The binder covers a sheet of the target, an Acinetobacter PD(D/E)XK endonuclease domain-containing protein, together with an adjoining helix. It is an 83-residue minibinder that pairs its own strands with the target's through backbone hydrogen bonds.

Target: MEFIEQIKEVMKESRKEMHVDQIAEAIVAKYPHTQQHLDVLSKKISSILSKDIDKYKTKSEFTKPKNSKGAPRRGIYRLKIKKVVPDIVPPPPTVNALYTGKAGEFAVMAELLFFGFNTSYMAVDDGIDLVAAKDNKYFHIQVKTANISESNNQYRFTINQRSYDSKDASSTFYIFVLRSCNGPSYVNNPNRG

Starting binder: MIRVEIDFDGDELVIEYDGDTNELKIRTDDGKEKTLPTDDLKYSYIYVSDNKKFAVKLLKRPNDPDELILAVKKGGEELEFLN

Backbone model:
Amino acid sequence: MEFIEQIKEVMKESRKEMHVDQIAEAIVAKYPHTQQHLDVLSKKISSILSKDIDKYKTKSEFTKPKNSKGAPRRGIYRLKIKKVVPDIVPPPPTVNALYTGKAGEFAVMAELLFFGFNTSYMAVDDGIDLVAAKDNKYFHIQVKTANISESNNQYRFTINQRSYDSKDASSTFYIFVLRSCNGPSYVNNPNRG
Amino acid sequence: MIRVEIDFDGDELVIEYDGDTNELKIRTDDGKEKTLPTDDLKYSYIYVSDNKKFAVKLLKRPNDPDELILAVKKGGEELEFLN
């Protein structure tokens, strides 16, 4: 097995960004016949990954994560999530706006439950779709769901001044559910959150 | 790539998610831009804009089924309760 394939295997199992020192340690653990010192191995990994990114640019299977200031993080690399693209990608079914809106609300409720919130619908539709509750705190939520469309995964929302300027607008959480065509790659262990 | 523009009565927010890099890019109407990694268990990052007009939290990366879920609050501060 070529060395770059060993790098991919250990990064694929991690599913996280990794420092080159961590990649080197994982290679030695998985391939115990590796004869190189960890420091040498780390430098070799750094050289290989940086050259691959420089050569292939956006086509590289690797990327360098950036810190909150937009600067590259030293020695940190990530294996891109491989997208599963079937030979024929059927168009998603057409769903009317009422069903799309309701599906978005259920998707939001599901995610909030995983964050430990209880959720409920408002009995009266007055611009608030959901109430989320945790630790005796309550949050008003409006859900905006974008249908899959000819927009090619580009969406625009306008929150009009009346809705925004209401007494509750500054306390309202807007949750956007953005459905896309040809979504991210599927993996064996999805959705750890 | 997923791109969303949100106009809060002239206060504009642009969010882009790059599924190849798992990066969330946030641009506010003051010309400031931030790029945030989202591929660890801390994808629930809360970004508060420098002008404190917006807070953005990623609730779900696009996966199976293919949707991105973002929480946005104007005013910038109370998304911590969604953790």

All structures here are computed rather than measured, as is every judgment that binding rises, falls or holds. Each variant is built on the best design so far, the reference, and compared with it. Substitutions are always in the binder, and residues numbered above 83 always belong to the target.

## Variant 1: Thr35Phe/Leu59Met

Thr35 has no steady target contact, while Leu59 rests on Phe115 and Ile175. The pair seems to diminish predicted affinity. The pose shifts, Phe35 reaches the target's Gly70, and Met59 keeps only Phe115. Losing Ile175 may matter, though the two effects cannot be separated.

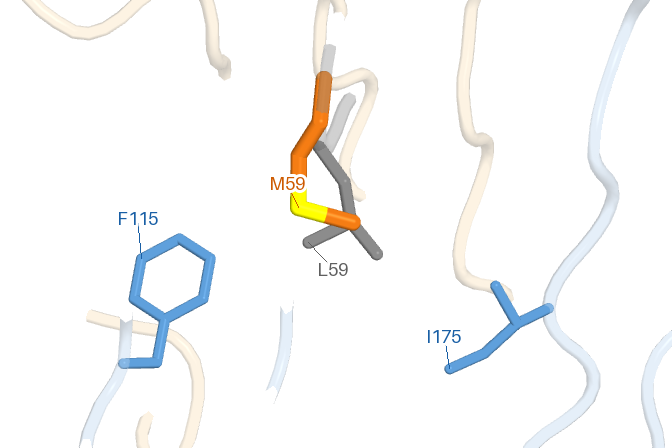
Leu59Met near Phe115 and Ile175, with the old side chain gray, the new one orange and target residues blue. Each close-up shows one of several predicted models, with close polar atoms joined by dashes; some don't hold up in repeat predictions, and the text doesn't count them.

## Variant 2: Asp66Asn/Leu82Phe

Asp66 makes a backbone hydrogen bond with Ser180 and touches Gly183 and Pro184. Leu82, in the binder's tail, lies against Phe117 and Phe173. Predicted affinity after these substitutions stands above that of the reference, and both are carried forward.

Asn66 keeps only the backbone bond. In a shifted pose, Phe82 meets Glu111, Leu112, Phe115 and Ile175, while the neighboring Phe81 sits among Leu112, Phe117, Phe139, Ile141 and Phe173. Burying both rings on this largely hydrophobic surface plausibly explains the gain, although neither substitution is tested alone.

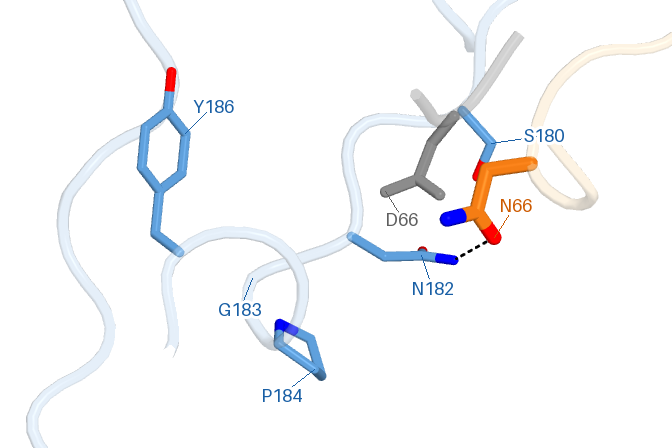
Asp66Asn beside the target's Ser180, Gly183 and Pro184.

## Variant 3: Val4Leu/Ile69Met

Val4 contacts Tyr155, Phe157 and Leu178, and Ile69 now touches Glu111. With these substitutions, the computed verdict for binding is no change, so the reference stays. Leu4 trades Leu178 for Phe176, and Met69 extends to Ala107, Val108 and Val177. Methionine's flexibility may offset its wider reach.

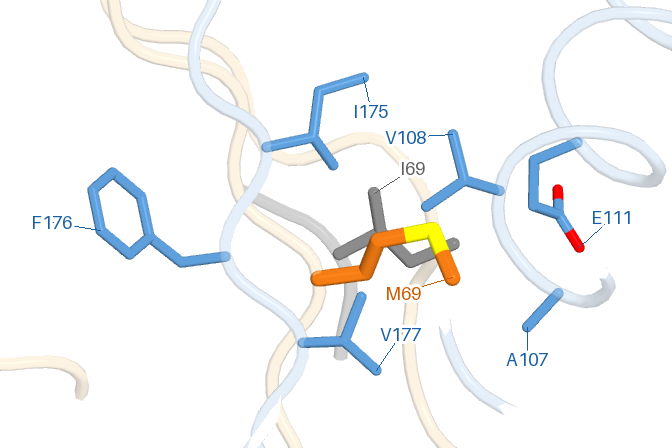
Ile69Met among the target's Ala107, Val108, Glu111 and Val177.

## Variant 4: Ile6Val/Lys60Arg/Leu79Phe

Ile6 sits on Phe157 and Phe176, Leu79 on Phe173, and Lys60 has no steady partner. With this set included, the binder is expected to underperform the reference. The pose moves and Val6 loses Phe157, while Arg60 reaches Glu111 and Phe79 stays on Phe173. Looser packing along the binder's first strand may be the cost, since Val4 also leaves Tyr155.

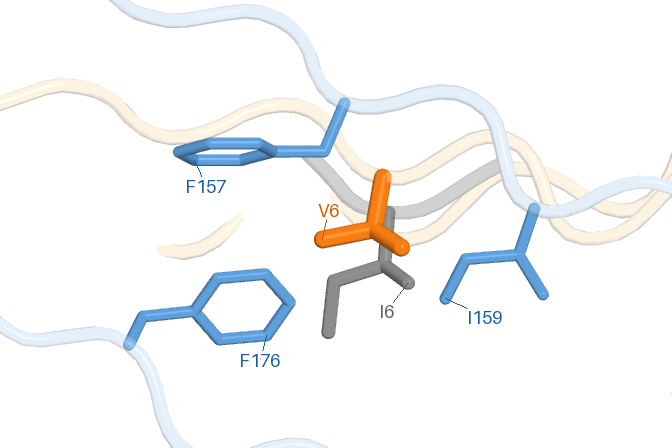
Ile6Val with the target's Phe157, Ile159 and Phe176.

## Variant 5: Arg61Lys/Val72His/Phe81Trp

Arg61 touches Ala107 and forms a salt bridge with Glu111, Val72 lies on Phe176, and Phe81 occupies its hydrophobic pocket. The modelled outcome for target engagement is a loss. In the altered pose, Lys61 has no steady contact, His72 keeps only its backbone bond to Tyr174, and Trp81 loses Leu112 and Ile141. Tryptophan may be too large to seat deeply, but any of these losses could contribute.

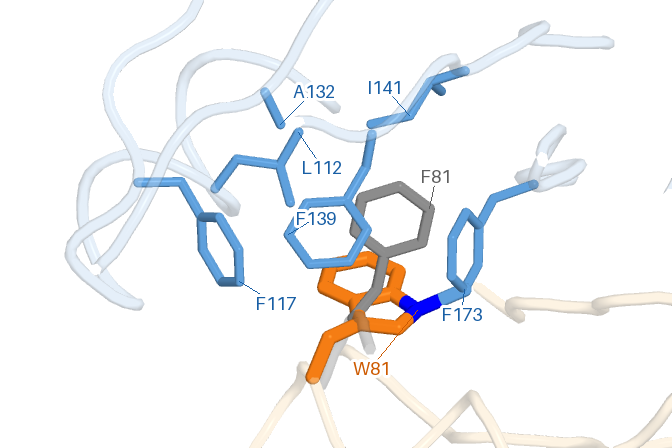
Phe81Trp with the target's Leu112, Phe117, Phe139, Ile141 and Phe173.

## Variant 6: Arg3Ala/Asp7Phe/Ile69Val

Arg3 hydrogen-bonds to Gln154, Asp7 touches Thr158, and Ile69 touches Glu111. Together the substitutions appear to weaken predicted binding. Strand pairing survives a shift in pose, but the Gln154 bond goes, Phe7 leans on Arg156, and Val69 touches only Val177. The binder's Glu12 also loses its salt bridge to Arg156, suggesting that this face prefers polar partners.

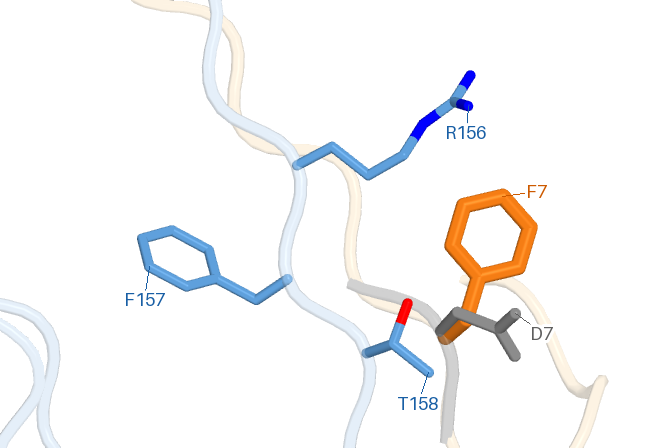
Asp7Phe near the target's Arg156, Phe157 and Thr158, with the old binder laid onto the new pose.

## Variant 7: Arg61Asp/Val72Phe/Phe82Tyr

Arg61 pairs with Glu111, Val72 rests on Phe176, and Phe82 lies against the helix and Ile175. Computed affinity falls far below that of the reference. No reliable complex emerges, so there are no new contacts to read. An acid facing Glu111, a bulky ring at 72 and a hydroxyl on a hydrophobic patch are all possible causes.

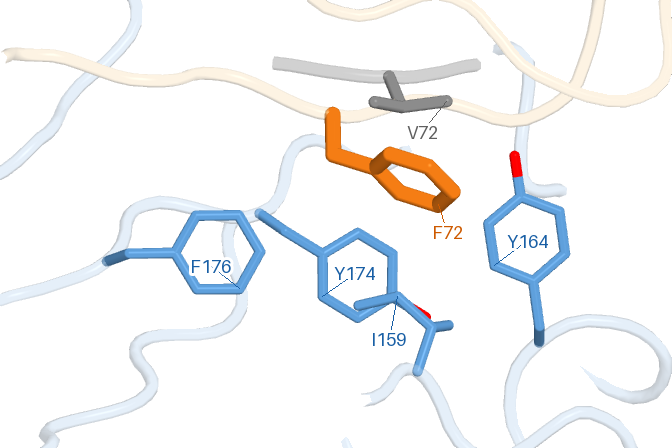
Val72Phe with the target's Ile159, Tyr164, Tyr174 and Phe176.

## Variant 8: Ile6Val/Lys60Arg/Ile69Phe

Ile6 contacts Phe157 and Phe176, Lys60 has no steady partner, and Ile69 meets only Glu111. The predicted verdict is improvement, and this design becomes the reference, with all three substitutions retained.

Val6 keeps both aromatic partners and Arg60 makes no steady contact. Phe69 spans Ala107, Val108, Glu111, Ile175 and Val177, bridging helix and sheet. Because the other two substitutions also appear in variant 4, Phe69 is the likeliest source of the gain. A rigid ring probably fills this groove better than methionine does.

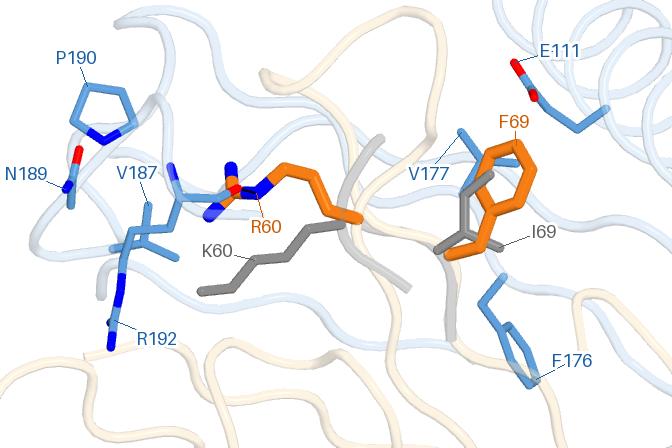
Ile69Phe and Lys60Arg with the target's Glu111, Phe176 and Val177, the old binder laid onto the new pose.

## Variant 9: Ala71Ile/Leu79Phe/Phe81Leu

Ala71 grazes Tyr174 and Ile175, Leu79 touches Phe173, and Phe81 reaches into its pocket as far as Leu112. The variant is expected to track the reference closely and is not adopted. Ile71 settles on Ile175, Phe79 stays on Phe173, and Leu81 falls short of Leu112. Small gains and losses may cancel.

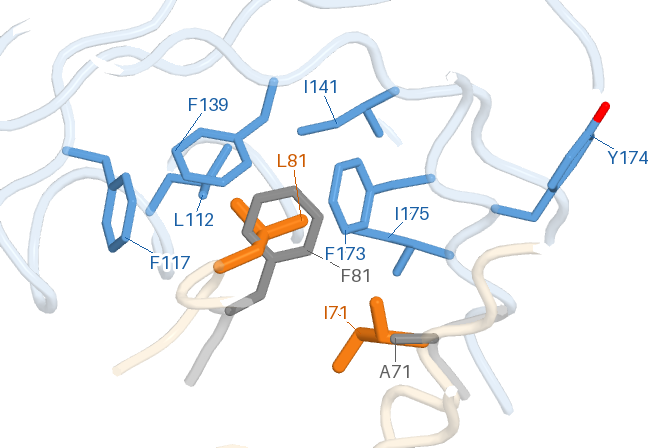
Phe81Leu and Ala71Ile with the target's Leu112, Phe117, Phe173 and Ile175.

## Variant 10: Leu68His/Phe81Leu

Leu68 both pairs with the backbone of Leu178 and lies against it, and Phe81 fills its pocket. The computed result is weaker engagement. His68 keeps both interactions, though a polar ring probably suits a leucine neighbor less well. Leu81 picks up Ile175 but loses Leu112, and the binder's Arg61 loses its packing against the helix.

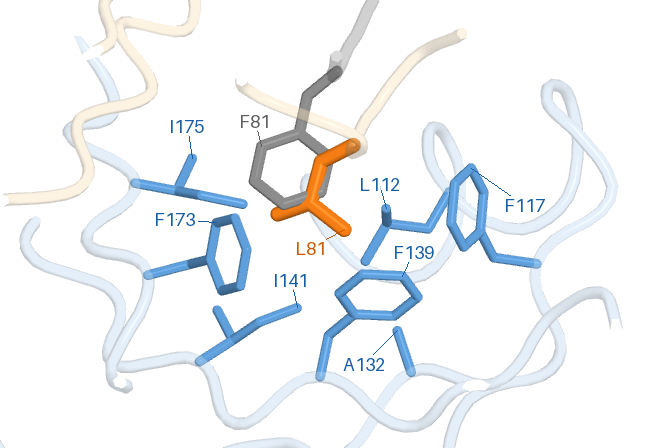
Phe81Leu among the target's Leu112, Phe117, Phe139, Ile141, Phe173 and Ile175.

## Variant 11: Gly19Glu/Ala71Ile

Gly19 makes no steady target contact, and Ala71 only brushes Tyr174 and Ile175. The pair seems to leave predicted affinity intact, so the reference stands. Glu19 finds no partner. Ile71 gains Ile175 as the binder's Phe82 loses it, which looks like an exchange with no net benefit.

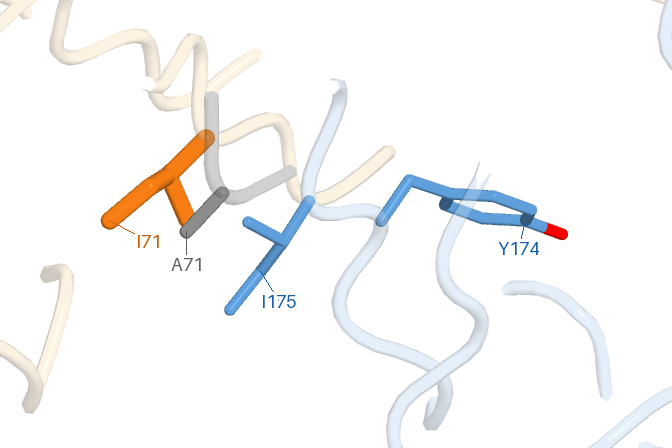
Ala71Ile beside the target's Tyr174 and Ile175.

## Variant 12: Gly19Glu/Phe81Leu

Gly19 has no steady partner, whereas Phe81 is surrounded by hydrophobic target residues. Modelled affinity stands below that of the reference. Glu19 again contacts nothing steadily, and Leu81 again misses Leu112. Since Gly19Glu is tolerated in variant 11, the smaller side chain at 81 is the probable cause, perhaps compensated in variant 9 by the accompanying substitutions.

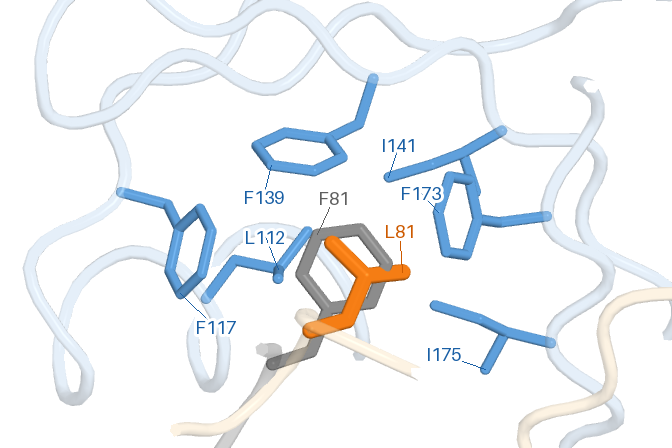
Phe81Leu with the target's Leu112, Phe117, Phe139, Ile141 and Phe173.

## Variant 13: Glu5Met/Phe8Asn/Pro62Ala

Glu5 forms a salt bridge with Arg156, Phe8 nestles against Ile159, Tyr164 and Tyr174, and Pro62 rests on Glu111 and Phe115. The predicted verdict is severe impairment. The pose shifts, Met5 cannot make the salt bridge, and Asn8 loses both tyrosines. Ala62 gives up its packing for a backbone hydrogen bond to Glu111. Weakening several separate anchors probably accounts for the size of the drop.

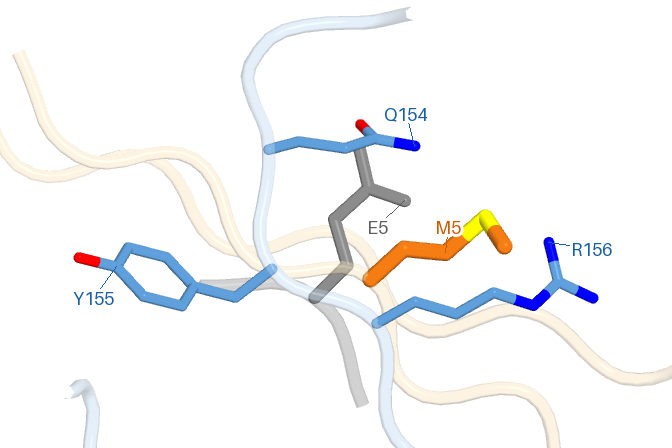
Glu5Met beside the target's Gln154, Tyr155 and Arg156.

## Variant 14: Glu80Thr/Phe81Leu

Glu80 forms a salt bridge with Lys137 and touches Phe139, next to the pocket holding Phe81. With both replaced, the binder is expected to fall behind the reference. Thr80 merely skims Phe117 and Phe139, and Leu81 once more lacks Leu112. The lost charge pair may add to the cost of an underfilled pocket.

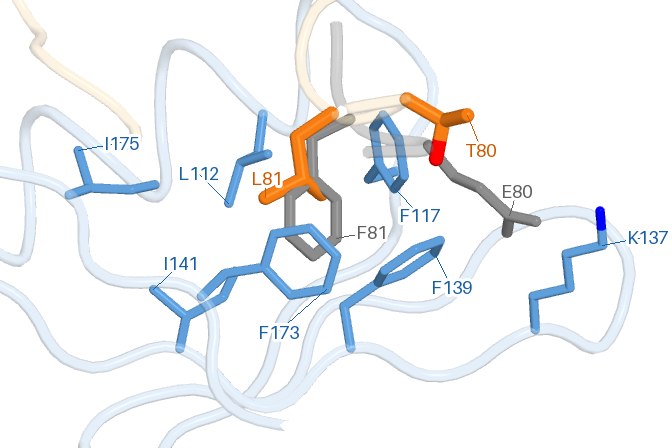
Phe81Leu and Glu80Thr with the target's Leu112, Lys137, Phe139 and Phe173.

## Variant 15: Lys42Asp/Phe69Tyr/Ala71Arg

Lys42 has no steady contact, Phe69 bridges helix and sheet, and Ala71 sits lightly by Ile175. The modelled outcome is a large loss. In a shifted pose, Tyr69 keeps only Glu111 and Val177, Arg71 lies on Ile175, and Asp42 remains unengaged. Placing a hydroxyl and a charge in this mostly nonpolar groove is probably costly.

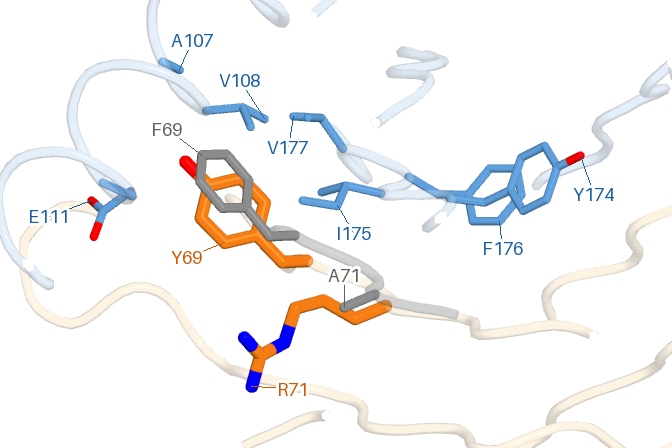
Phe69Tyr and Ala71Arg with the target's Ala107, Val108, Glu111, Ile175 and Val177.

## Variant 16: Leu70Ile/Lys74Trp

Leu70 rests on Phe176, and Lys74 lies along Tyr164 and hydrogen-bonds to it. The pair seems to diminish predicted affinity sharply. As the pose shifts, Ile70 keeps its backbone bond to Phe176 but moves its side chain to Leu178, and Trp74 leaves Tyr164 for Gln161. The binder's Phe8 also loses Tyr164, so disruption around that tyrosine may be much of the problem.

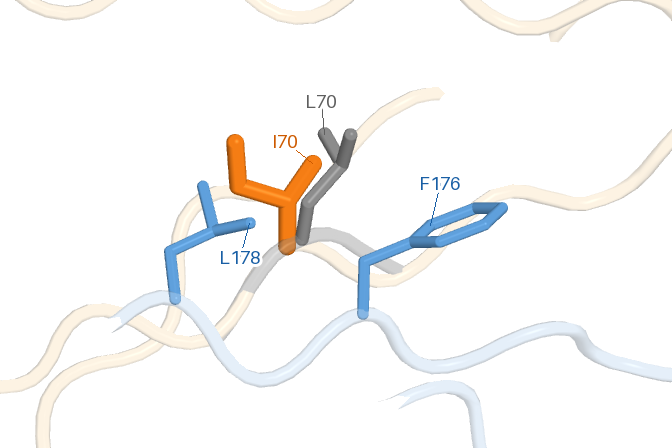
Leu70Ile with the target's Phe176 and Leu178.

## What the target wants

The best design is variant 8, carrying Ile6Val/Lys60Arg/Asp66Asn/Ile69Phe/Leu82Phe, with a confidently modelled interface and predicted binding far better than at the start.

Final binder: MIRVEVDFDGDELVIEYDGDTNELKIRTDDGKEKTLPTDDLKYSYIYVSDNKKFAVKLLRRPNDPNELFLAVKKGGEELEFFN

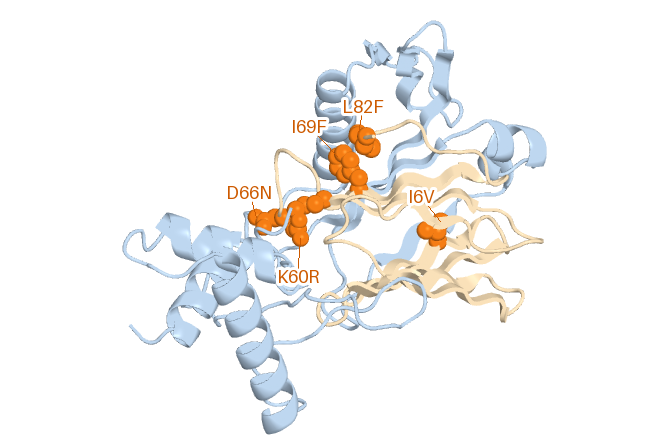
The final complex, with the target pale blue, the binder pale orange and side chains that differ from the start as orange spheres.

The predictions favor a binder that pairs backbones with two target strands: binder residues 3, 5 and 7 with Tyr155, Phe157 and Ile159, and residues 68, 70 and 72 with Leu178, Phe176 and Tyr174. Aliphatic side chains at 4, 6, 68, 70 and 72 cover the hydrophobic surface there.

They favor phenylalanine at 69 between helix and sheet, at 81 in the pocket reaching Leu112, at 82 against Phe115, and at 8 beside Tyr164 and Tyr174. Around these, the favored polar pairs join the binder's Glu5, Asp7 and Glu12 to Arg156, Arg61 to Glu111, Glu80 to Lys137, and Lys74 to Tyr164.

The predictions argue against resizing Phe81, adding hydroxyls at 69 or 82, putting rings at 72 or a charge at 71, and removing those polar pairs, while extra hydrophobic bulk at 71 brings no evident gain. Since the substitutions always come in groups, these preferences for single positions remain inferences.